# Mutating a minibinder against an SRPBCC family protein

The target was an SRPBCC family protein.

Target sequence: MPRVERKIEIDAARGNVFEILDDTHMGPKWNLAATEVNEISEGKFAVKSTVGDFTTIRTETIENEKISLKIEGGIFTSMGYILTPKGDKVEATIWGEFDDEKNEKLLLKAGEILLESLKRYAEFLEVGGNPEDFNKKQITVAP

Starting binder: MKFDENYSDSEKFEELAKEFLEILEEIKKKLEEKLKKGNKNKKKIKELKKFRKMIKNFRKALA

A model of the two together, with the target as the first chain:
């Protein structure tokens, strides 16, 4: 099965990054693609997104270390995050599996966007940012 | 700390978003070419509509 993987360093505590990923209801706050999530049953969510509607099913959770999802109806068929300590920072790895090889380049970029979205929110919170003040859509060039 | 929250990340994020849209457009154009060359079927037409919708929605999300 085709698979992509990307990594980023995040200047935040690993446990705090894990809590962001672990709370699926938080997704629309930080994830640029996610617009709405609704719990269908325990660990199973309907997600509305800019790249289509899909269902996520939590398949693995290792506290502070790993979250894995099965995806129904999306371009990924499964995906997950792995958090690795790196000194005072954390390395977040996103991986994704998919069926159609023509989408590999697209999904590599999707992974980079998801990691950057996570980094921006995690670092915003780490320095005392108020979640109510976060604007995930702010893409304007800084002076 | 508050003063530095968004300044450098905006440039990187904007570039990632532009690249994602470019890749979506490439896939859309390849599907359009295949349909023009007579490989028309309902599955490929549905797929093209899906990519057109993704492009529209993603641009709206960035506005």
């Amino acid at each position: 099965m085709p698979r992509v993987e990307r990594k980023i360093e995040i200047d935040a505590a690993r446990g705090n990054v894990f809590e962001i990923l672990d709370d699926t209801h938080m997704g629309p706050k930080w994830n640029l693609a996610a617009t709405e999530v609704n719990e269908i049953s325990e660990g199973k969510f309907a997600v509305k997104s800019t790249v289509g509607d899909f269902t996520t099913i939590r398949t693995e959770t290792i506290e502070n270390e790993k979250i894995s999802l099965k995806i129904e109806g999306g371009i990924f068929t499964s995906m997950g995050y792995i958090l690795t300590p790196k000194g005072d920072k954390v390395e977040a790895t996103i991986w994704g599996e998919f069926d159609d090889e023509k989408n590999e380049k697209l999904l590599l970029k999707a992974g980079e966007i998801l990691l950057e979205s996570l980094k921006r929110y995690a670092e915003f919170l780490e320095v005392g940012g108020n979640p109510e003040d976060f604007n995930k859509k702010q893409i304007t060039v800084a002076p | 700390m508050k003063f530095d929250e968004n300044y450098s990340d905006s440039e990187k994020f904007e570039e990632l978003a532009k690249e994602f849209l470019e890749i979506l457009e490439e896939i859309k154009k390849k599907l359009e070419e295949k349909l023009k060359k007579g490989n028309k079927n309902k599955k490929k037409i549905k797929e093209l509509k899906k990519f057109r919708k993704m492009i529209k929605n993603f641009r709206k999300a960035l506005a």

All structures and binding outcomes here were computed, and none was measured experimentally.

## The second and third helices

The first mutant of the binder, M1N+M54F, sharply reduced predicted binding. Binder Met1 had no stable contact, whereas Met54 had rested against target Val51 and Ile75. A rigid ring may fit poorly there, but the mutant could not be placed reliably, and neither mutation was tested alone.

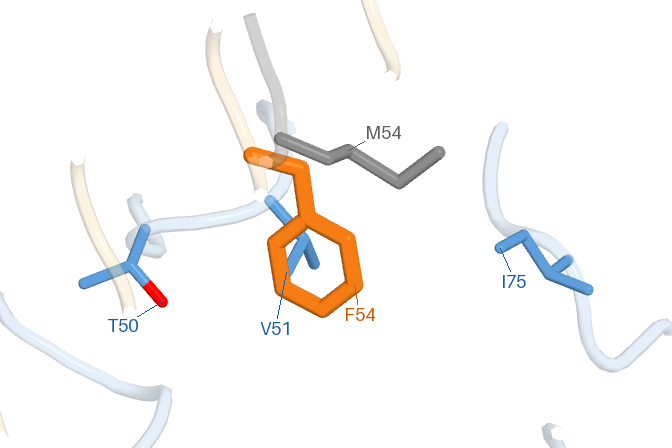
M54F near target Thr50, Val51 and Ile75, with the old side chain gray, the new one orange and target residues blue. The close-ups each come from a single predicted structure, whose polar contacts are dashed; a bond that most other predictions lack is treated as absent in the text.

With S10Y+E26Y, predicted affinity decreased. Binder Tyr10 kept the serine's contact with target Ile139 and added Arg120 and Thr140, but position 26 lost its salt bridge to target Lys105. That loss may have outweighed the extra packing.

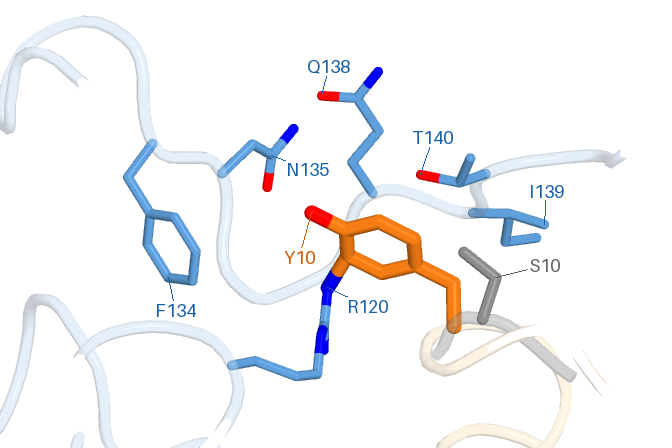
S10Y beside target Arg120, Ile139 and Thr140.

E47Q+L62A was also expected to hurt. Binder Glu47 had paired with target Lys102, despite the nearby negative charge of Asp100, and binder Leu62 had grazed target Leu32. Neither replacement held a contact.

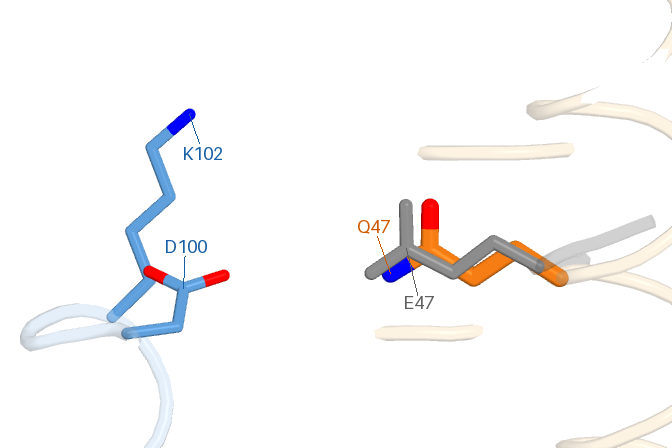
E47Q with target Asp100 and Lys102.

I27H reduced predicted binding. The binder traded isoleucine's packing against target Leu106 for a hydrogen bond to the Lys102 backbone, and contacts with target Ile139 and Thr50 were lost elsewhere. The polar bond apparently could not replace the hydrophobic fit.

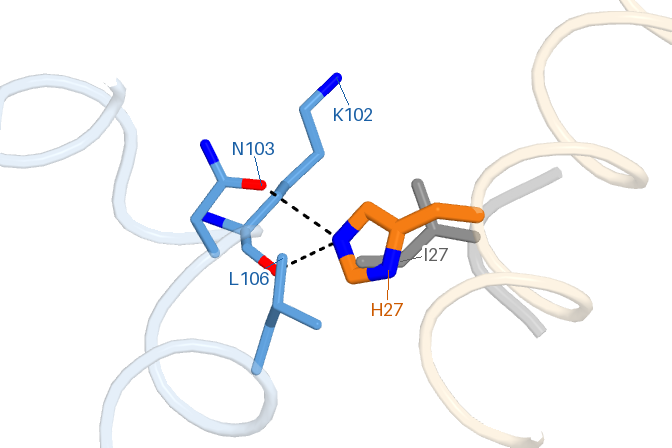
I27H near target Lys102, Asn103 and Leu106.

Predicted affinity fell steeply with E5D+E19R. Binder Glu5 had no steady partner, but Glu19 had formed a salt bridge with target Lys109. Arginine would plausibly repel that lysine, though no dependable complex emerged to show it.

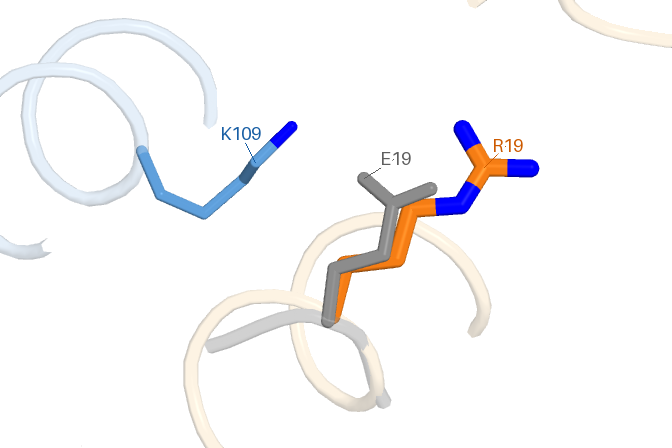
E19R, laid onto the earlier design's pose, beside target Lys109.

E47L decreased predicted affinity. Like glutamine before it, leucine gave up the salt bridge to target Lys102, which now also lay near the binder's similarly charged Lys34. This single mutation suggested that the acid was worth keeping.

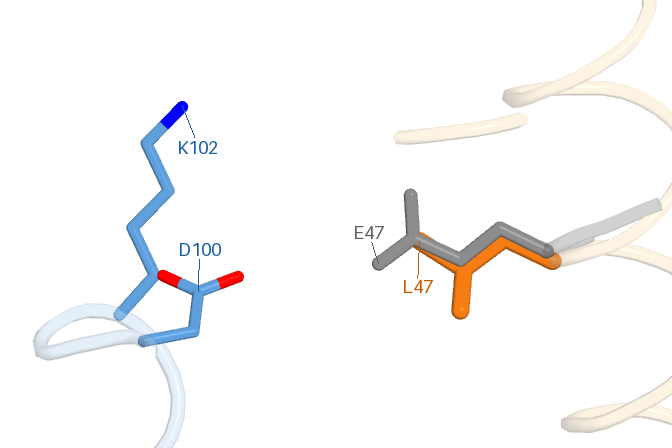
E47L with target Asp100 and Lys102.

## The hydrophobic center and its borders

F20Y was expected to hurt binding. Either ring lay among target Val51, Leu106, Lys109, Ala110 and Ile113, while packing against target Thr50 shifted from binder Ala61 to Phe58. The contacts offered no clear explanation, although burying a hydroxyl in a largely nonpolar site may be costly.

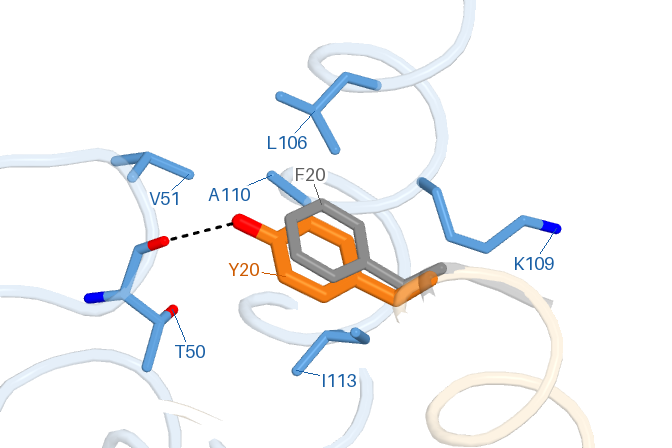
F20Y among target Val51, Leu106, Lys109, Ala110 and Ile113.

L24V+F51L greatly reduced predicted binding. Binder Leu24 had leaned on target Leu106, and binder Phe51 had brushed Asn103 and Leu106 on the same target helix. Shrinking both may have left a gap, but the mutant's position was too uncertain to tell.

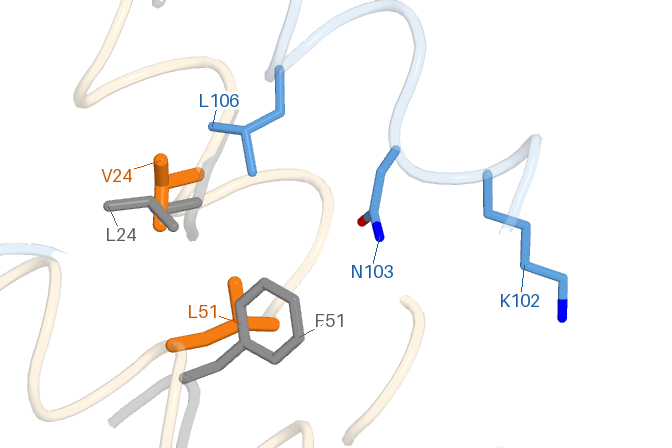
L24V+F51L near target Lys102, Asn103 and Leu106.

K12F+I23M brought a large decrease in predicted affinity, with no trustworthy binding geometry. Binder Lys12 had only skimmed target Glu116, while binder Ile23 had nestled against target Lys105, Leu106 and Lys109. Losing either the charge or the branched shape could have mattered.

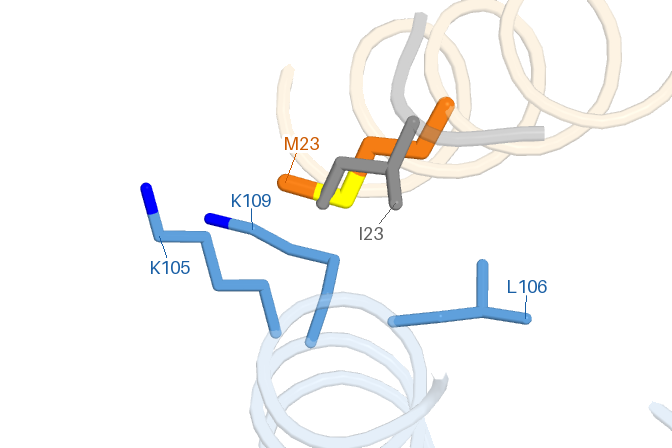
I23M against target Lys105, Leu106 and Lys109.

A17Q improved predicted binding, and this mutant replaced the starting sequence as the working design. Alanine had scarcely reached target Ile113, whereas glutamine lay against target Leu32. The longer side chain probably spanned a space that a methyl group could not.

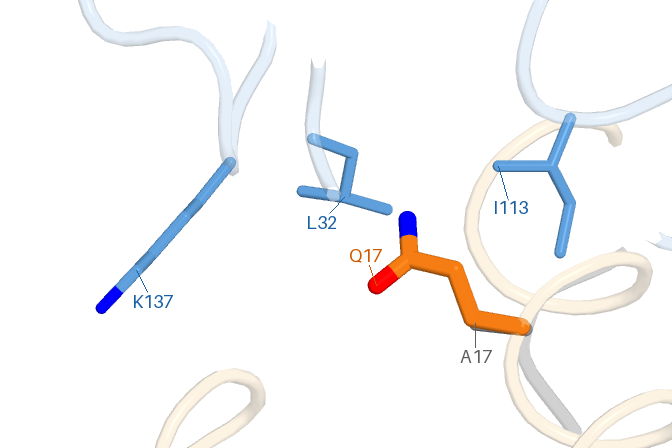
A17Q with target Leu32, Ile113 and Lys137.

Against this new working design, M54L+F58W reduced predicted binding. Binder Trp58 packed against target Leu32 and Thr50, where phenylalanine had only grazed Thr50, but binder Leu54 kept target Val51 while losing Ile75. Binder Leu16 also lost target Ile113, and binder Ala61 its backbone hydrogen bond to target Lys137. The losses seemingly outweighed the larger ring's packing.

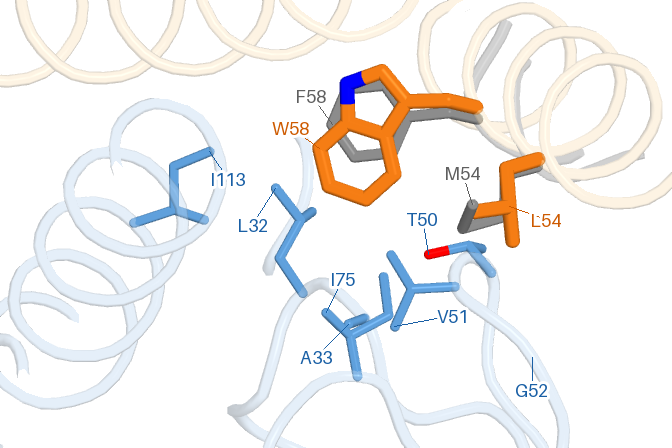
M54L+F58W near target Leu32, Thr50, Val51 and Ile75.

I23N+F51W was expected to hurt badly, and yielded no reliable complex. Asparagine put a polar group where binder Ile23 had covered target Leu106 and two neighboring lysines, while tryptophan added bulk at a glancing contact. Both mutants altering Ile23 fared poorly, though neither isolated it.

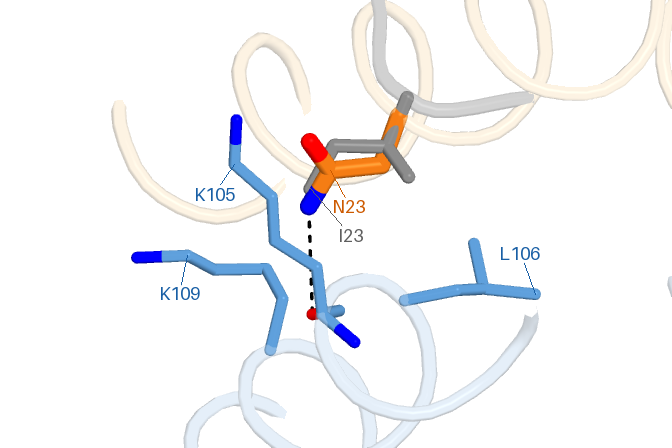
I23N beside target Lys105, Leu106 and Lys109.

## Along the target helix, from Lys109 to Arg120

D9G+L16M left predicted binding essentially unchanged and was not kept. Methionine met the same target residues as leucine: Glu112, Ile113 and Glu116. Binder Gly9 brushed target Arg120, where aspartate had held no steady contact, and binder Phe13 picked up target Ile113, without evident benefit.

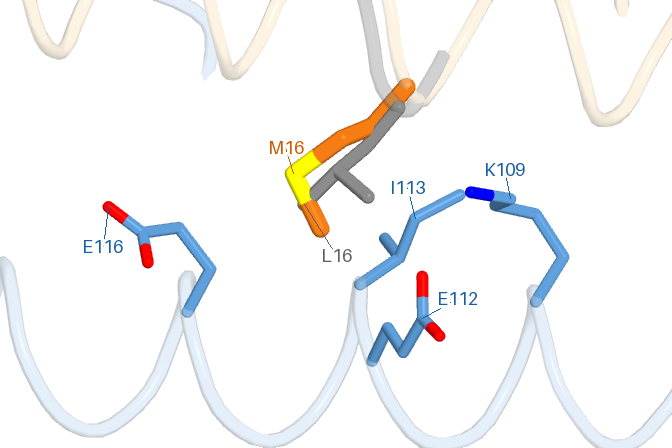
L16M with target Glu112, Ile113 and Glu116.

With S10L+E19Q, predicted affinity decreased sharply. Binder position 10 still touched target Ile139, and binder Gln19 still lay against target Lys109, but a hydrogen bond replaced the salt bridge. This hinted that the charge itself mattered, although the leucine may have contributed.

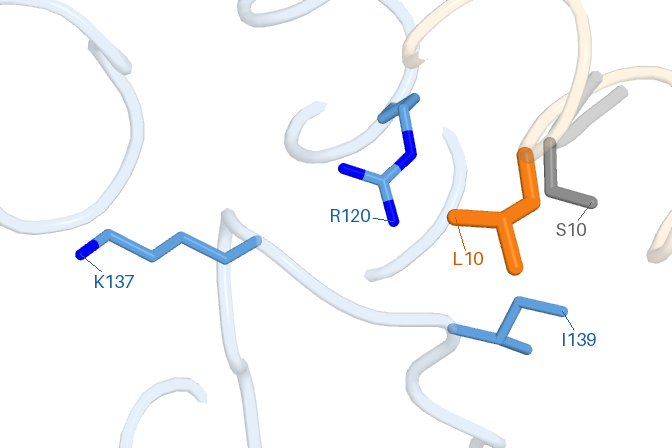
S10L near target Arg120, Lys137 and Ile139.

K12Q+E19K strongly reduced predicted binding, leaving the binder's placement unresolved. In the working design, binder Lys12 and Glu19 formed salt bridges with target Glu116 and Lys109, respectively. The mutations removed both pairings and presumably set lysine against lysine.

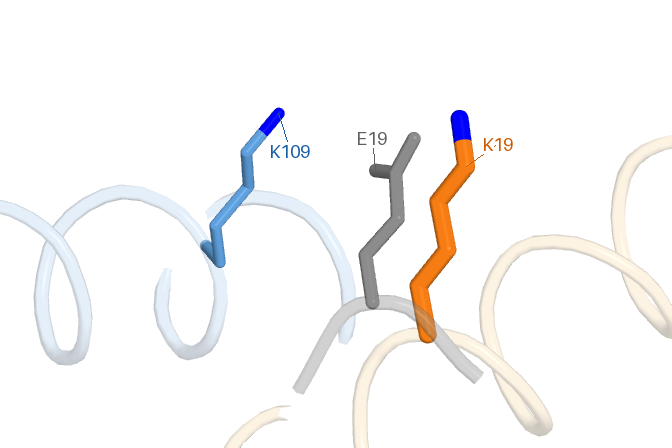
E19K beside target Lys109.

Predicted affinity increased with L16M+F58W, and both mutations joined the working design. Binder Met16 kept leucine's partners, while Trp58 turned a light touch on target Thr50 into packing against Ala33, Thr50 and Val51. Binder Phe13 lost target Ser117. Since L16M had appeared in a neutral pair, tryptophan's broad ring was the likelier contributor, this time with binder Met54 intact.

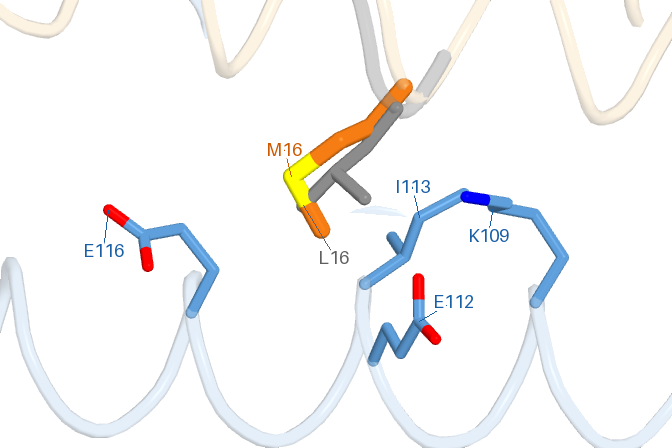
L16M among target Lys109, Glu112, Ile113 and Glu116.

## The target loops at Ile139 and Thr50

Predicted binding was about the same with D9P+S10G, so the working design stood. Serine's packing against target Ile139 gave way to light contacts from both new residues with target Arg120 and Ile139, and binder Phe13 regained target Ser117. Close packing at this edge seemed dispensable.

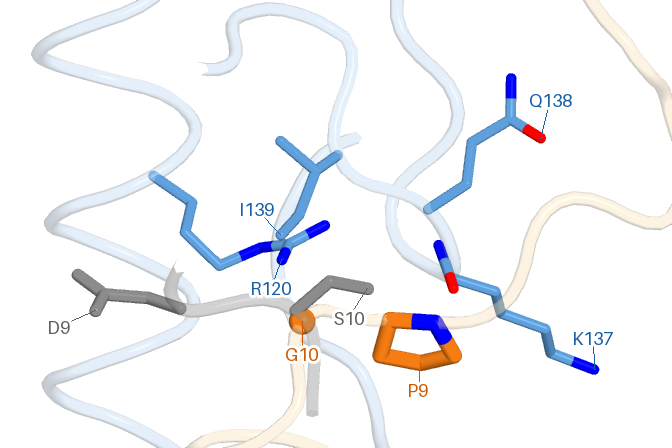
D9P+S10G near target Arg120 and Ile139.

S10G+M54L caused a large drop in predicted affinity. Binder Gly10 only grazed target Ile139, and binder Leu54 again held target Val51 without Ile75, although the contact with target Ser117 returned. Glycine had just been tolerated in another pair, which pointed to leucine's shorter reach as the probable cause.

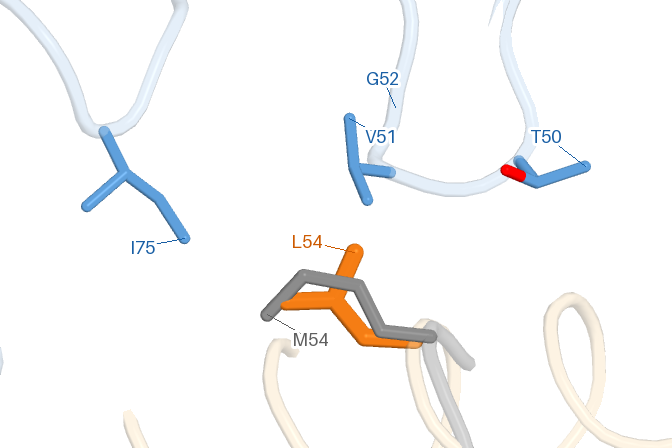
M54L with target Val51 and Ile75.

S10G+A61V improved predicted binding and was carried forward. Binder Ala61 had merely brushed target Thr50 and Lys137, whereas valine settled against target Leu32 and Thr50. Glycine again loosened the contact with target Ile139, as binder Phe13 recovered target Ser117. Valine's added nonpolar surface was a plausible source of the gain, though it was never tested alone.

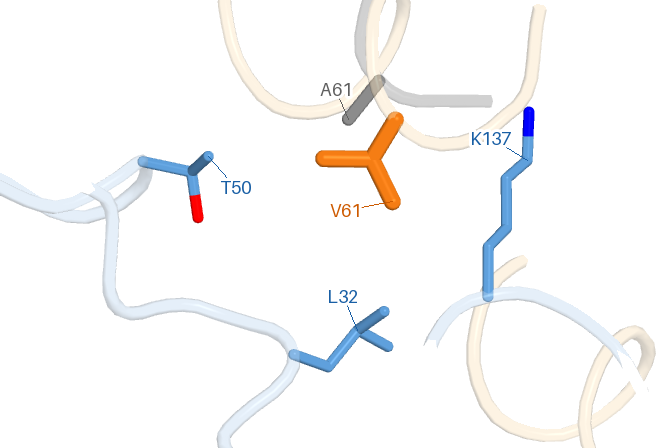
A61V near target Leu32, Thr50 and Lys137.

## The whole interface

The best design carried S10G+L16M+A17Q+F58W+A61V, with a confidently modelled interface and predicted binding greatly improved over the start.

Final binder: MKFDENYSDGEKFEEMQKEFLEILEEIKKKLEEKLKKGNKNKKKIKELKKFRKMIKNWRKVLA

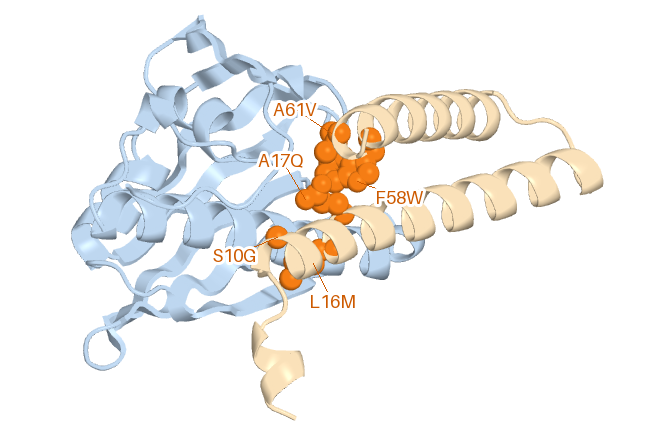
The final complex, with the target pale blue, the binder pale orange and side chains that differ from the start as orange spheres.

The predictions favored a hydrophobic stripe on the binder's second helix, formed by Phe13, Met16, Phe20, Ile23, Leu24 and Ile27, lying along the target helix that bears Leu106 and Ile113. Binder position 20 preferred phenylalanine to tyrosine, and position 27 isoleucine to histidine, while position 16 seemed to accept leucine or methionine. Beside this stripe, the favored design kept acids at positions 19, 26 and 47, paired with target Lys109, Lys105 and Lys102, respectively.

The predicted gains came with fuller coverage of the target loops at Leu32, Ala33, Thr50 and Val51, using a longer side chain at binder position 17, a broad aromatic at 58 and a small branched one at 61. Binder position 54 appeared best served by methionine, flexible and long enough to reach target Ile75.

On these predictions, the changes to avoid were neutralizing the three acids, reversing the charge at 19, adding polar groups to the hydrophobic stripe and replacing Met54 with leucine or phenylalanine. Evidence from single mutations was clearest at binder positions 17, 20, 27 and 47; the other preferences were inferred from paired changes and modelled contacts.